Interviewer: How does a nanobody hold a helical surface that mixes small hydroxyl groups, long charged side chains and scattered hydrocarbon? That is the problem posed by small ribosomal subunit protein bS20 from Bdellovibrionales.

The target sequence: MANHKSAAKRARQSIRKTAVNNARKSTVKTAEKKLVKAIEAKDLKALPELLKNFSSQVMKAAKTGVIKKETASRKISRLSTRASATK

The starting nanobody: QVQLQESGGGLVQPGGSLRLSCAASGFTSRRSVMSWVRQAPGEGREWVSFINIATDYIYYADSVKGRFTIARDNVKNTLYLLMDSLKSDDTAVYYCAKEVARNIYTVDEYWGQGTQVTVSS

Modelled complex:
């Protein structure tokens, strides 16, 4: 029986899928950190583009199921609100 | 201190349209976002659209982009959601929400009671 080869293939596929999902999560975290740092620094020039980029990245992750849609949409709303406090 | 009251929900056929209203009263702040948030039975909440009061930046979720329009009447202090081309997937309770930045770290949330939208054949 080829059960050992099939199990090895499934294990390798699981490792690769986990790595792709982690990279997608890391991309969102990086965009979020940039936006949060700009908010904290009151960097008014950078905020519109950073918010746009974060929103794009988190919604892409939500489309692929890496992040729940409700988490994604709530983060966009809350960070936009916090950005208002820089003014 | 912030009070929000939604209206305009109802039963509509697929392809139909509705206009939701949210009357806001109480404390006002330019450091705020006003939102439409929906929740279908057994689902999490989804921020469908919002408008940033300070910047007039408008957000739409991909699920409603091109079909829904958010608008605000500053004189009446009323938020609207114009919903066109409605689908069964749009069936949910729709909440008006207001988020107010207390500072660059903290956001206070205020919610209305919700209005039911049902899109049914």
């Amino acid at each position: 029986m080829a059960n050992h080869k099939s199990a090895a293939k499934r294990a390798r596929q699981s490792i690769r899928k986990t790595a792709v999902n982690n990279a997608r999560k890391s991309t969102v975290k990086t965009a979020e950190k940039k936006l949060v740092k700009a908010i904290e620094a009151k960097d008014l020039k950078a905020l519109p583009e950073l918010l746009k980029n974060f929103s794009s990245q988190v919604m892409k992750a939500a489309k692929t199921g890496v992040i729940k849609k409700e988490t994604a949409s709530r983060k966009i709303s809350r960070l936009s609100t916090r950005a208002s406090a820089t003014k | 201190q912030v009070q929000l009251q939604e209206s305009g929900g109802g039963l509509v056929q697929p392809g139909g349209s509705l206009r939701l209203s949210c009357a806001a009263s109480g404390f006002t702040s330019r450091r705020s976002v006003m939102s439409w948030v929906r929740q279908a039975p057994g689902e999490g909440r989804e921020w469908v659209s919002f408008i940033n009061i300070a910047t007039d930046y408008i957000y739409y979720a991909d699920s409603v982009k091109g079909r829904f329009t958010i608008a605000r009447d500053n004189v009446k202090n009323t938020l609207y959601l114009l919903m066109d081309s409605l689908k069964s997937d749009d069936t949910a309770v729709y909440y008006c929400a207001k988020e107010v930045a207390r500072n660059i770290y903290t956001v206070d949330e205020y919610w209305g009671q919700g209005t039911q939208v049902t899109v049914s054949s």

Designer: Every binding effect we discuss, like every structure, is computed rather than measured. Numbering is sequential along each chain, with no antibody scheme. Substitutions are always in the binder, and each variant is compared with the template, the best design so far.

Interviewer: Y57 in CDR2 grazes target L51 and S80. Is the Y57->F variant going to bind worse?

Designer: No, about equally, by prediction. F57 only brushes target S55 and S80, so the lost hydroxyl probably contributes little.

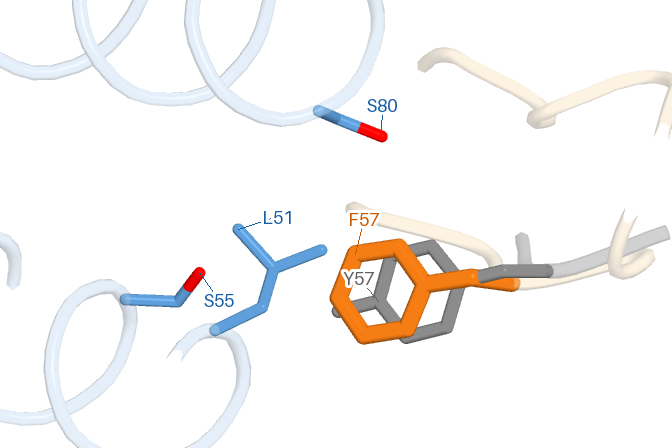
Y57->F beside target L51, S55 and S80, with the old side chain gray, the new one orange and target residues blue. The close-ups each come from a single predicted structure, whose polar contacts are dashed; the text goes by what most predictions agree on, which may be fewer bonds.

Interviewer: A54 in CDR2 just reaches target S84. Rate A54->S: helps, hurts, or neutral?

Designer: Neutral, as modelled. Serine hydrogen-bonds to target S84, perhaps merely replacing a bond to water.

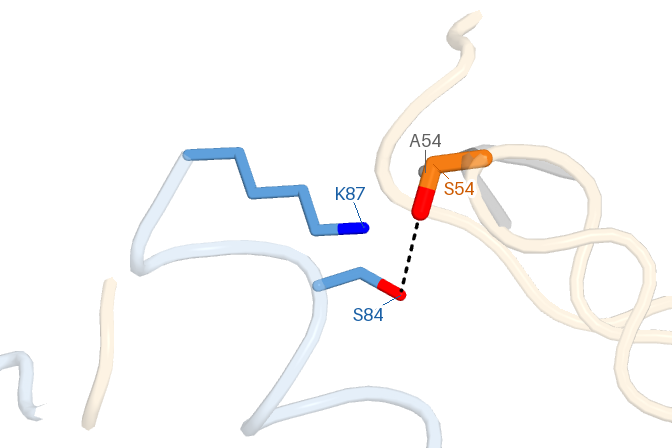
A54->S near target S84 and K87.

Interviewer: In CDR3, I104 rests against target I39, E40 and A85, with a backbone hydrogen bond to R82. Binder Y105 meets target E40, and binder E109 forms salt bridges with target R74 and R78. Would I104->W/Y105->E/E109->Q lose grip?

Designer: Yes, its predicted grip loosens greatly, and no reliable binding arrangement emerges. Crowding by tryptophan, repulsion from target E40 and lost charge pairing are all plausible, but inseparable here.

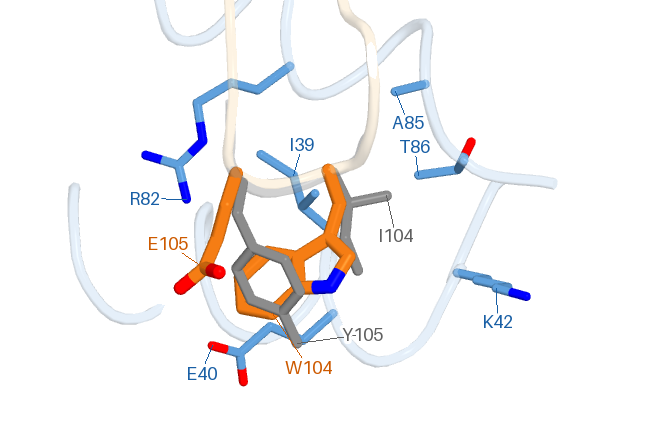
I104->W/Y105->E near target I39, E40, R82 and A85.

Interviewer: T55 and Y57 in CDR2 skim target K87 and the L51, S80 pair respectively, while N103 in CDR3 grazes target A85. What does T55->L/Y57->F/N103->T do to complex formation?

Designer: It is predicted to be favored, and this becomes the template. L55 lies against target A83 and K87, F57 meets target L51 and K52, and T103 remains peripheral. Binder A54 gains a backbone hydrogen bond to target K87, though binder N52 loses its bond to target S84. Added nonpolar packing may explain the gain, but no single substitution can claim it.

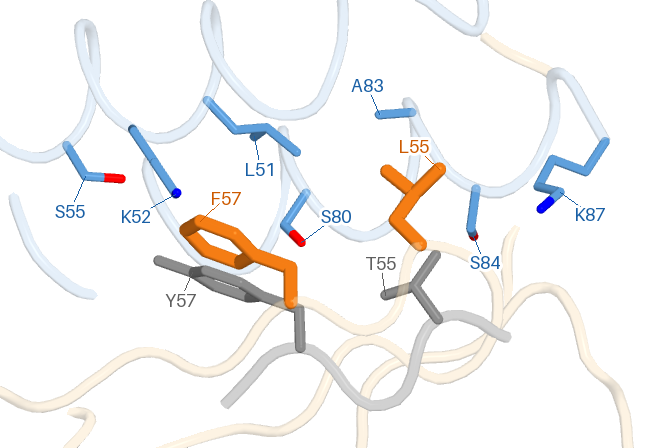
T55->L/Y57->F near target L51, K52, A83 and K87.

Interviewer: In CDR3, E99 hydrogen-bonds to target S77 and T81, T103 brushes target A85, and I104 contacts target I39, E40 and A85. Would E99->K/T103->G/I104->R leave binding unaffected?

Designer: No, predicted binding drops sharply. K99 bonds to target S77 but no longer T81. R104 bonds to the backbone of target E40 but loses the isoleucine's packing. Extra positive charge may also suit this basic protein poorly.

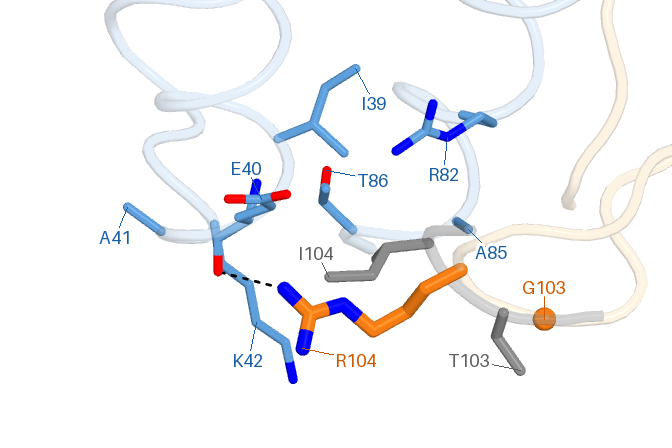
T103->G/I104->R near target I39, E40, R82 and A85.

Interviewer: R30 in CDR1 grazes target S84, A54 touches target S84 and bonds to K87, and T103 skims target A85. Does R30->S/A54->S/T103->S strengthen the hold?

Designer: No, computed binding stays roughly where it is. S30 has no lasting contact, S54 keeps the backbone bond, and S103 still skims the surface. The replaced side chains seem to contribute little.

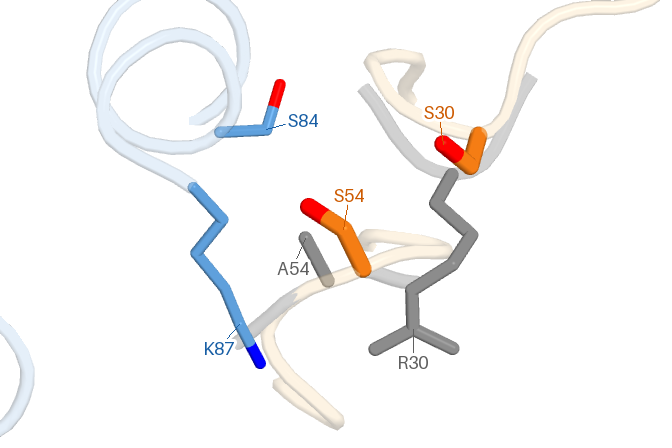
R30->S/A54->S near target S84 and K87.

Interviewer: R31 in CDR1 lies along target S84 and A85. Will R31->K bind worse?

Designer: No, about equally in the prediction. Lysine keeps both contacts, probably because it offers a similar hydrocarbon stem.

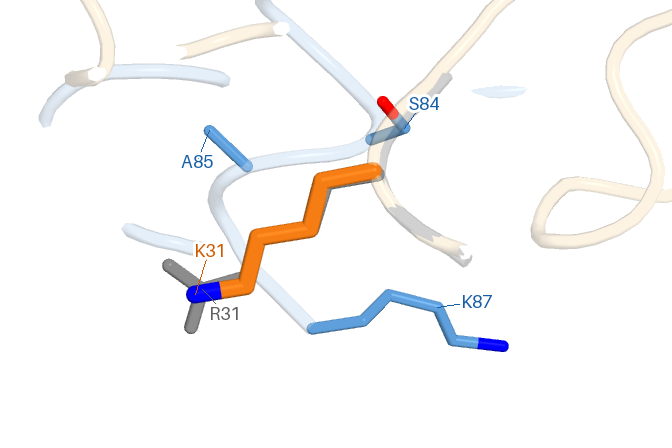
R31->K near target S84, A85 and K87.

Interviewer: Besides R31 on that patch, CDR2 has F50 against target I76, S77 and S80, and F57 against target L51 and K52. How do you rate R31->L/F50->Y/F57->L?

Designer: It hurts predicted binding badly. L31 loses target A85, L57 shifts to target P48, and binder Y59 leaves target M59. Y50 retains its partners, though burying its hydroxyl could be costly. The blame cannot be apportioned.

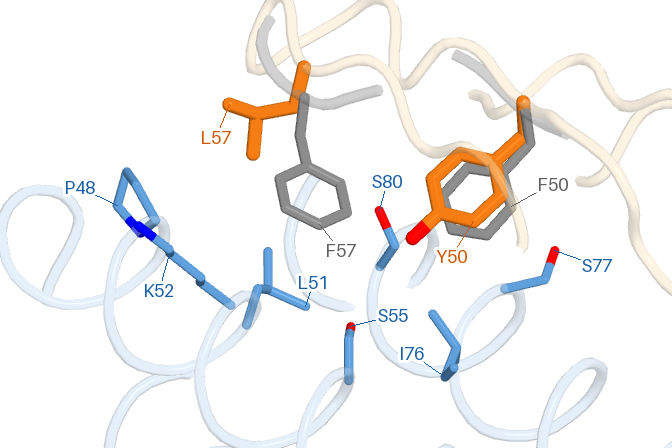
F50->Y/F57->L near target P48, L51, I76, S77 and S80.

Interviewer: I104 sits against target I39, E40 and A85. If I104->L were made, would it lose grip?

Designer: No, its expected grip stays the same. Leucine trades target E40 for T86 and keeps the other contacts, suggesting that a similar aliphatic side chain suffices.

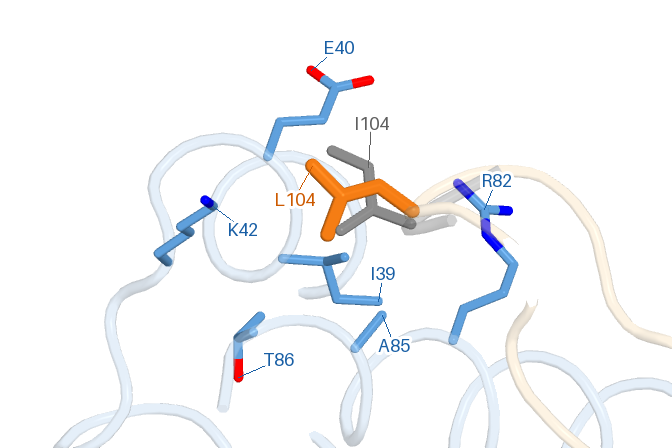
I104->L near target I39, E40, A85 and T86.

Interviewer: V107 in CDR3 leans on target R78 and T81. Predict the effect of V107->H on complex formation.

Designer: It is predicted to be disfavored. Histidine keeps both contacts, but binder E109 loses its salt bridge to target R74. The larger ring may displace the loop.

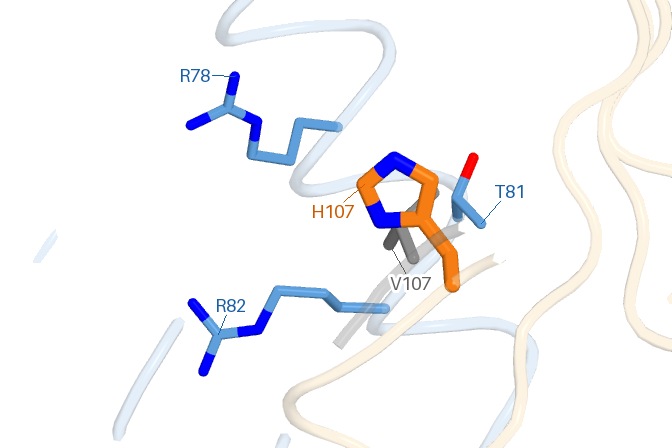
V107->H near target R78, T81 and R82.

Interviewer: Is it true that V107->T, at that same contact, leaves binding unaffected?

Designer: Yes, essentially unaffected, as computed. Threonine hydrogen-bonds to target R78 and still touches T81, while binder E99 gains a salt bridge to target R78. Its valine-like shape probably preserves the fit.

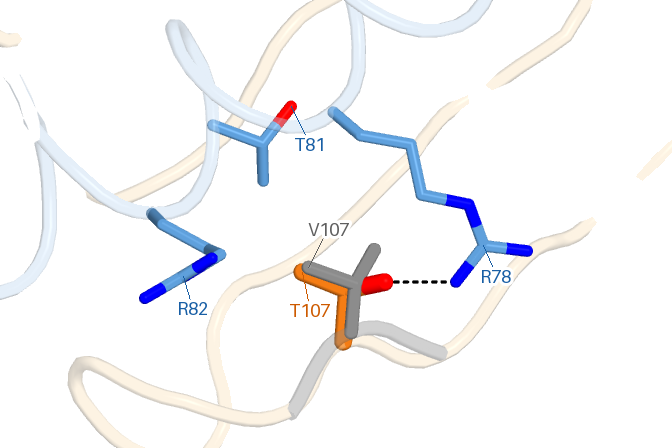
V107->T near target R78, T81 and R82.

Interviewer: Y59 in CDR2 covers target M59 and I76, R30 grazes target S84, and V107 meets target R78 and T81. Does R30->S/Y59->P/V107->N strengthen the hold?

Designer: No, modelled binding gets much weaker. N107 bonds to the backbone of target R78, but P59 scarcely reaches target M59, and binder framework residue W47 loses its backbone bond to target S73. Proline may distort the strand as well as removing the aromatic ring, although it is not tested alone.

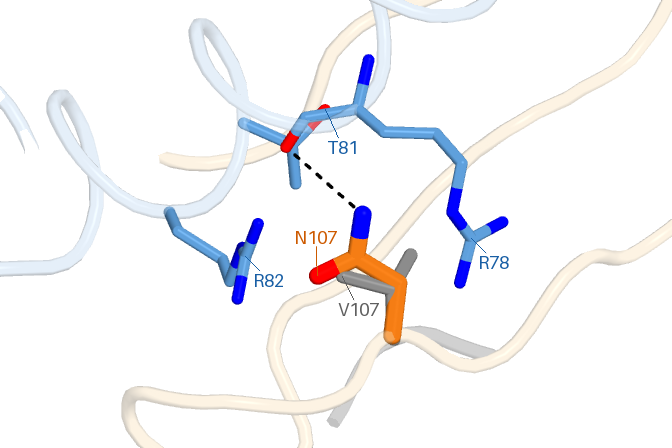
V107->N near target R78, T81 and R82.

Interviewer: Is Y59->D, replacing that ring over target M59 and I76, going to bind worse?

Designer: Yes, worse by prediction. Aspartate hydrogen-bonds to target S55 but gives up both hydrophobic contacts, and binder F50 loses target S77. A short carboxylate is probably poor cover for this nonpolar patch.

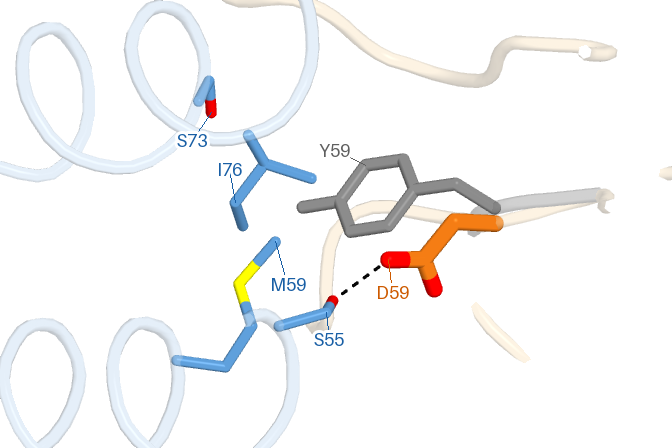
Y59->D near target S55, M59 and I76.

Interviewer: R30 hardly meets target S84, V107 rests on target R78 and T81, and D108 in CDR3 has no stable partner. Does R30->F/V107->I/D108->E help, hurt, or neither?

Designer: It helps predicted binding and becomes the template. F30 lies against target K87, I107 extends to target R82, and E108 stays unengaged. Binder R31 gains a bond to the backbone of target K87, and binder R45 a salt bridge to target E70. Packing along lysine and arginine stems is a likely contributor.

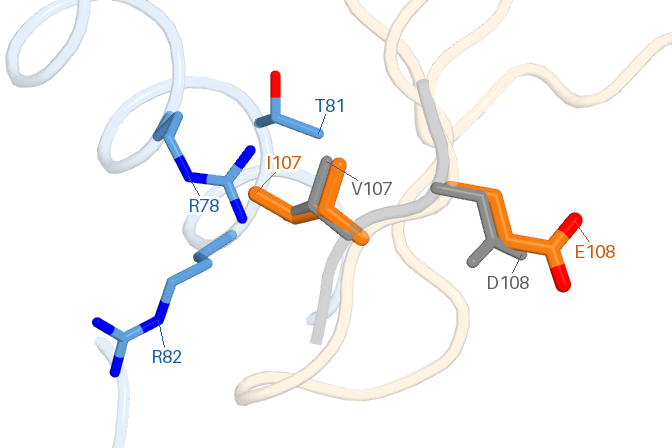
V107->I/D108->E near target R78, T81 and R82.

Interviewer: S35 in CDR1 lightly touches target S77. Would S35->A lose grip?

Designer: No, its predicted grip tightens, making it the template. Alanine has no persistent target contact. Binder Y105 gains a hydrogen bond to target E40, yet target E70 loses binder R45 and sits near the like-charged binder E43. These contacts do not clearly explain the gain.

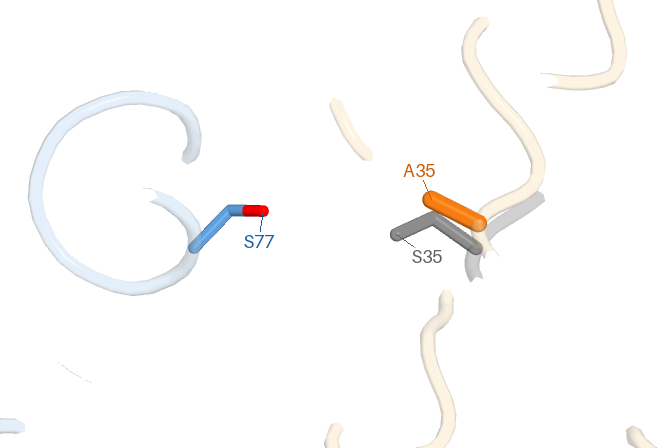
S35->A near target S77.

Interviewer: I104 still contacts target I39, E40, R82 and A85. What is the outcome of I104->D for complex formation?

Designer: It is predicted to be strongly disfavored. Aspartate holds none of those contacts. Its charge probably resists burial and repels target E40.

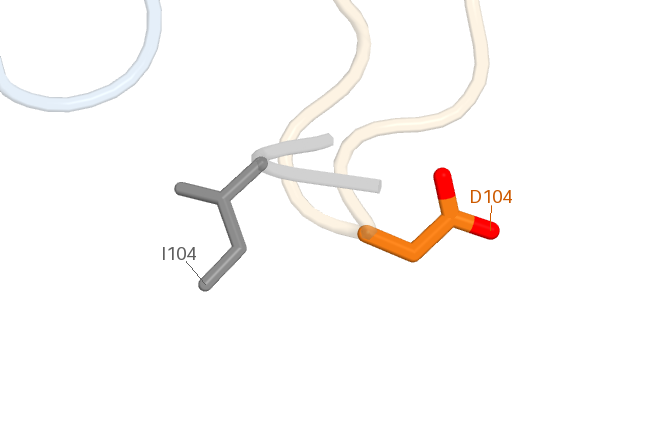
I104->D, with the old binder laid onto the new pose.

Interviewer: F30 touches target K87, A35 has no regular partner, and I107 spans target R78, T81 and R82. Would F30->R/A35->S/I107->V leave binding unaffected?

Designer: No, computed binding drops. V107 keeps all three partners and S35 grazes target S77, but R30 disengages and binder Y105 loses its bond to target E40. The template's three residues appear useful as a set.

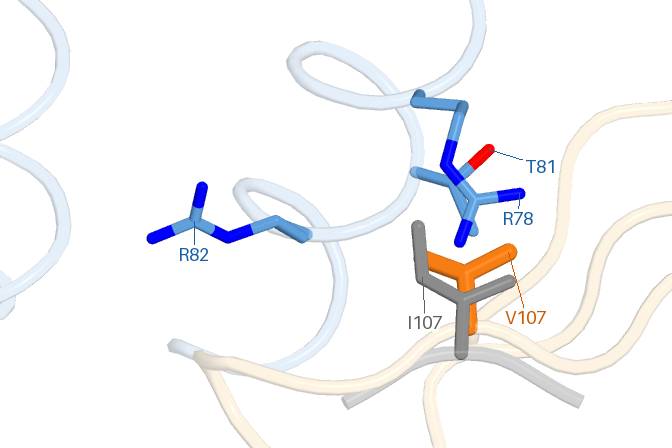
I107->V near target R78, T81 and R82.

Interviewer: With F30 and I107 placed as before, and E99 bonded to target S77 and T81, does F30->S/E99->I/I107->T strengthen the hold?

Designer: No, predicted binding is far weaker. S30 loses target K87, T107 bonds to target R78, and I99 touches target T81 without either hydrogen bond. Since earlier templates tolerate S30 and T107, suspicion falls on I99, though losing F30 and I107 may also matter.

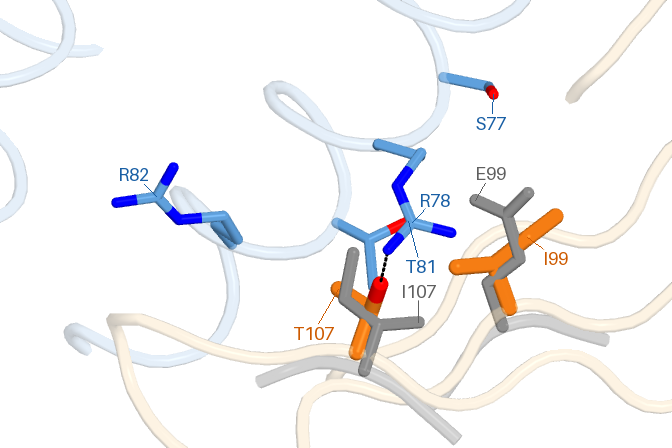
E99->I/I107->T near target S77, R78, T81 and R82.

Interviewer: M34 in CDR1 makes no consistent contact, T103 brushes target A85, and I104 occupies its patch by target I39, E40 and A85. Will M34->I/T103->S/I104->L bind worse?

Designer: No, about equally, as modelled, so the template stays. I34 and S103 add no contacts, while L104 keeps target I39, A85 and the backbone bond to R82, which is apparently enough.

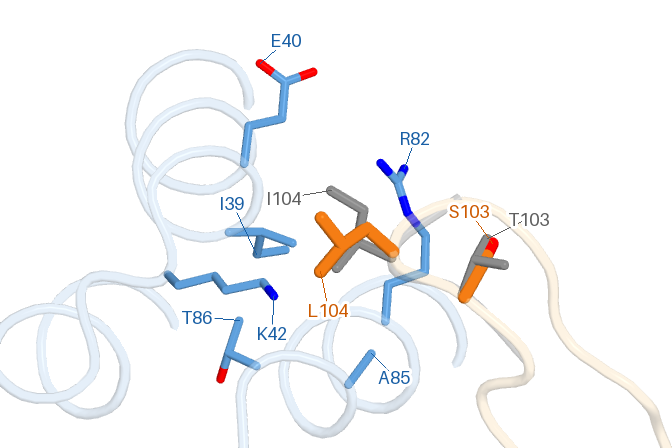
T103->S/I104->L near target I39, R82 and A85.

Interviewer: Which design is best overall?

Designer: The one carrying R30->F/S35->A/T55->L/Y57->F/N103->T/V107->I/D108->E. It is predicted to bind far better than the start, with a confidently modelled interface.

Its sequence: QVQLQESGGGLVQPGGSLRLSCAASGFTSFRSVMAWVRQAPGEGREWVSFINIALDFIYYADSVKGRFTIARDNVKNTLYLLMDSLKSDDTAVYYCAKEVARTIYTIEEYWGQGTQVTVSS

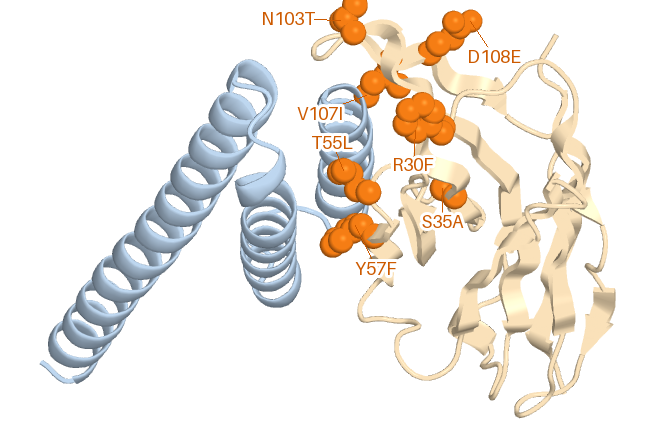
The whole final complex, with the target pale blue, the binder pale orange and side chains that differ from the start as orange spheres.

Interviewer: What does this target want from a binder?

Designer: The predictions favor nonpolar packing around a polar center. That means isoleucine or leucine at binder position 104 against target I39 and A85, tyrosine at 59 over target M59 and I76, and a beta-branched residue at 107. Alanine at 35 helps on its own, while F30, L55, F57 and I107 help as members of groups.

At the center, the favored designs keep binder E99 bonded to target S77 and T81, binder E109 paired with target R74 and R78, and binder W47, F50 and N52 along the same helix, though none of these is changed alone. Binder position 103 tolerates small polar residues, and 31 accepts lysine.

The predictions argue against aspartate at 59 or 104 and histidine at 107. Less directly, they discourage proline at 59, tryptophan or arginine at 104, and removing the glutamates at 99 and 109. They also give little reward for an extra hydrogen bond alone, especially one that costs hydrophobic contact.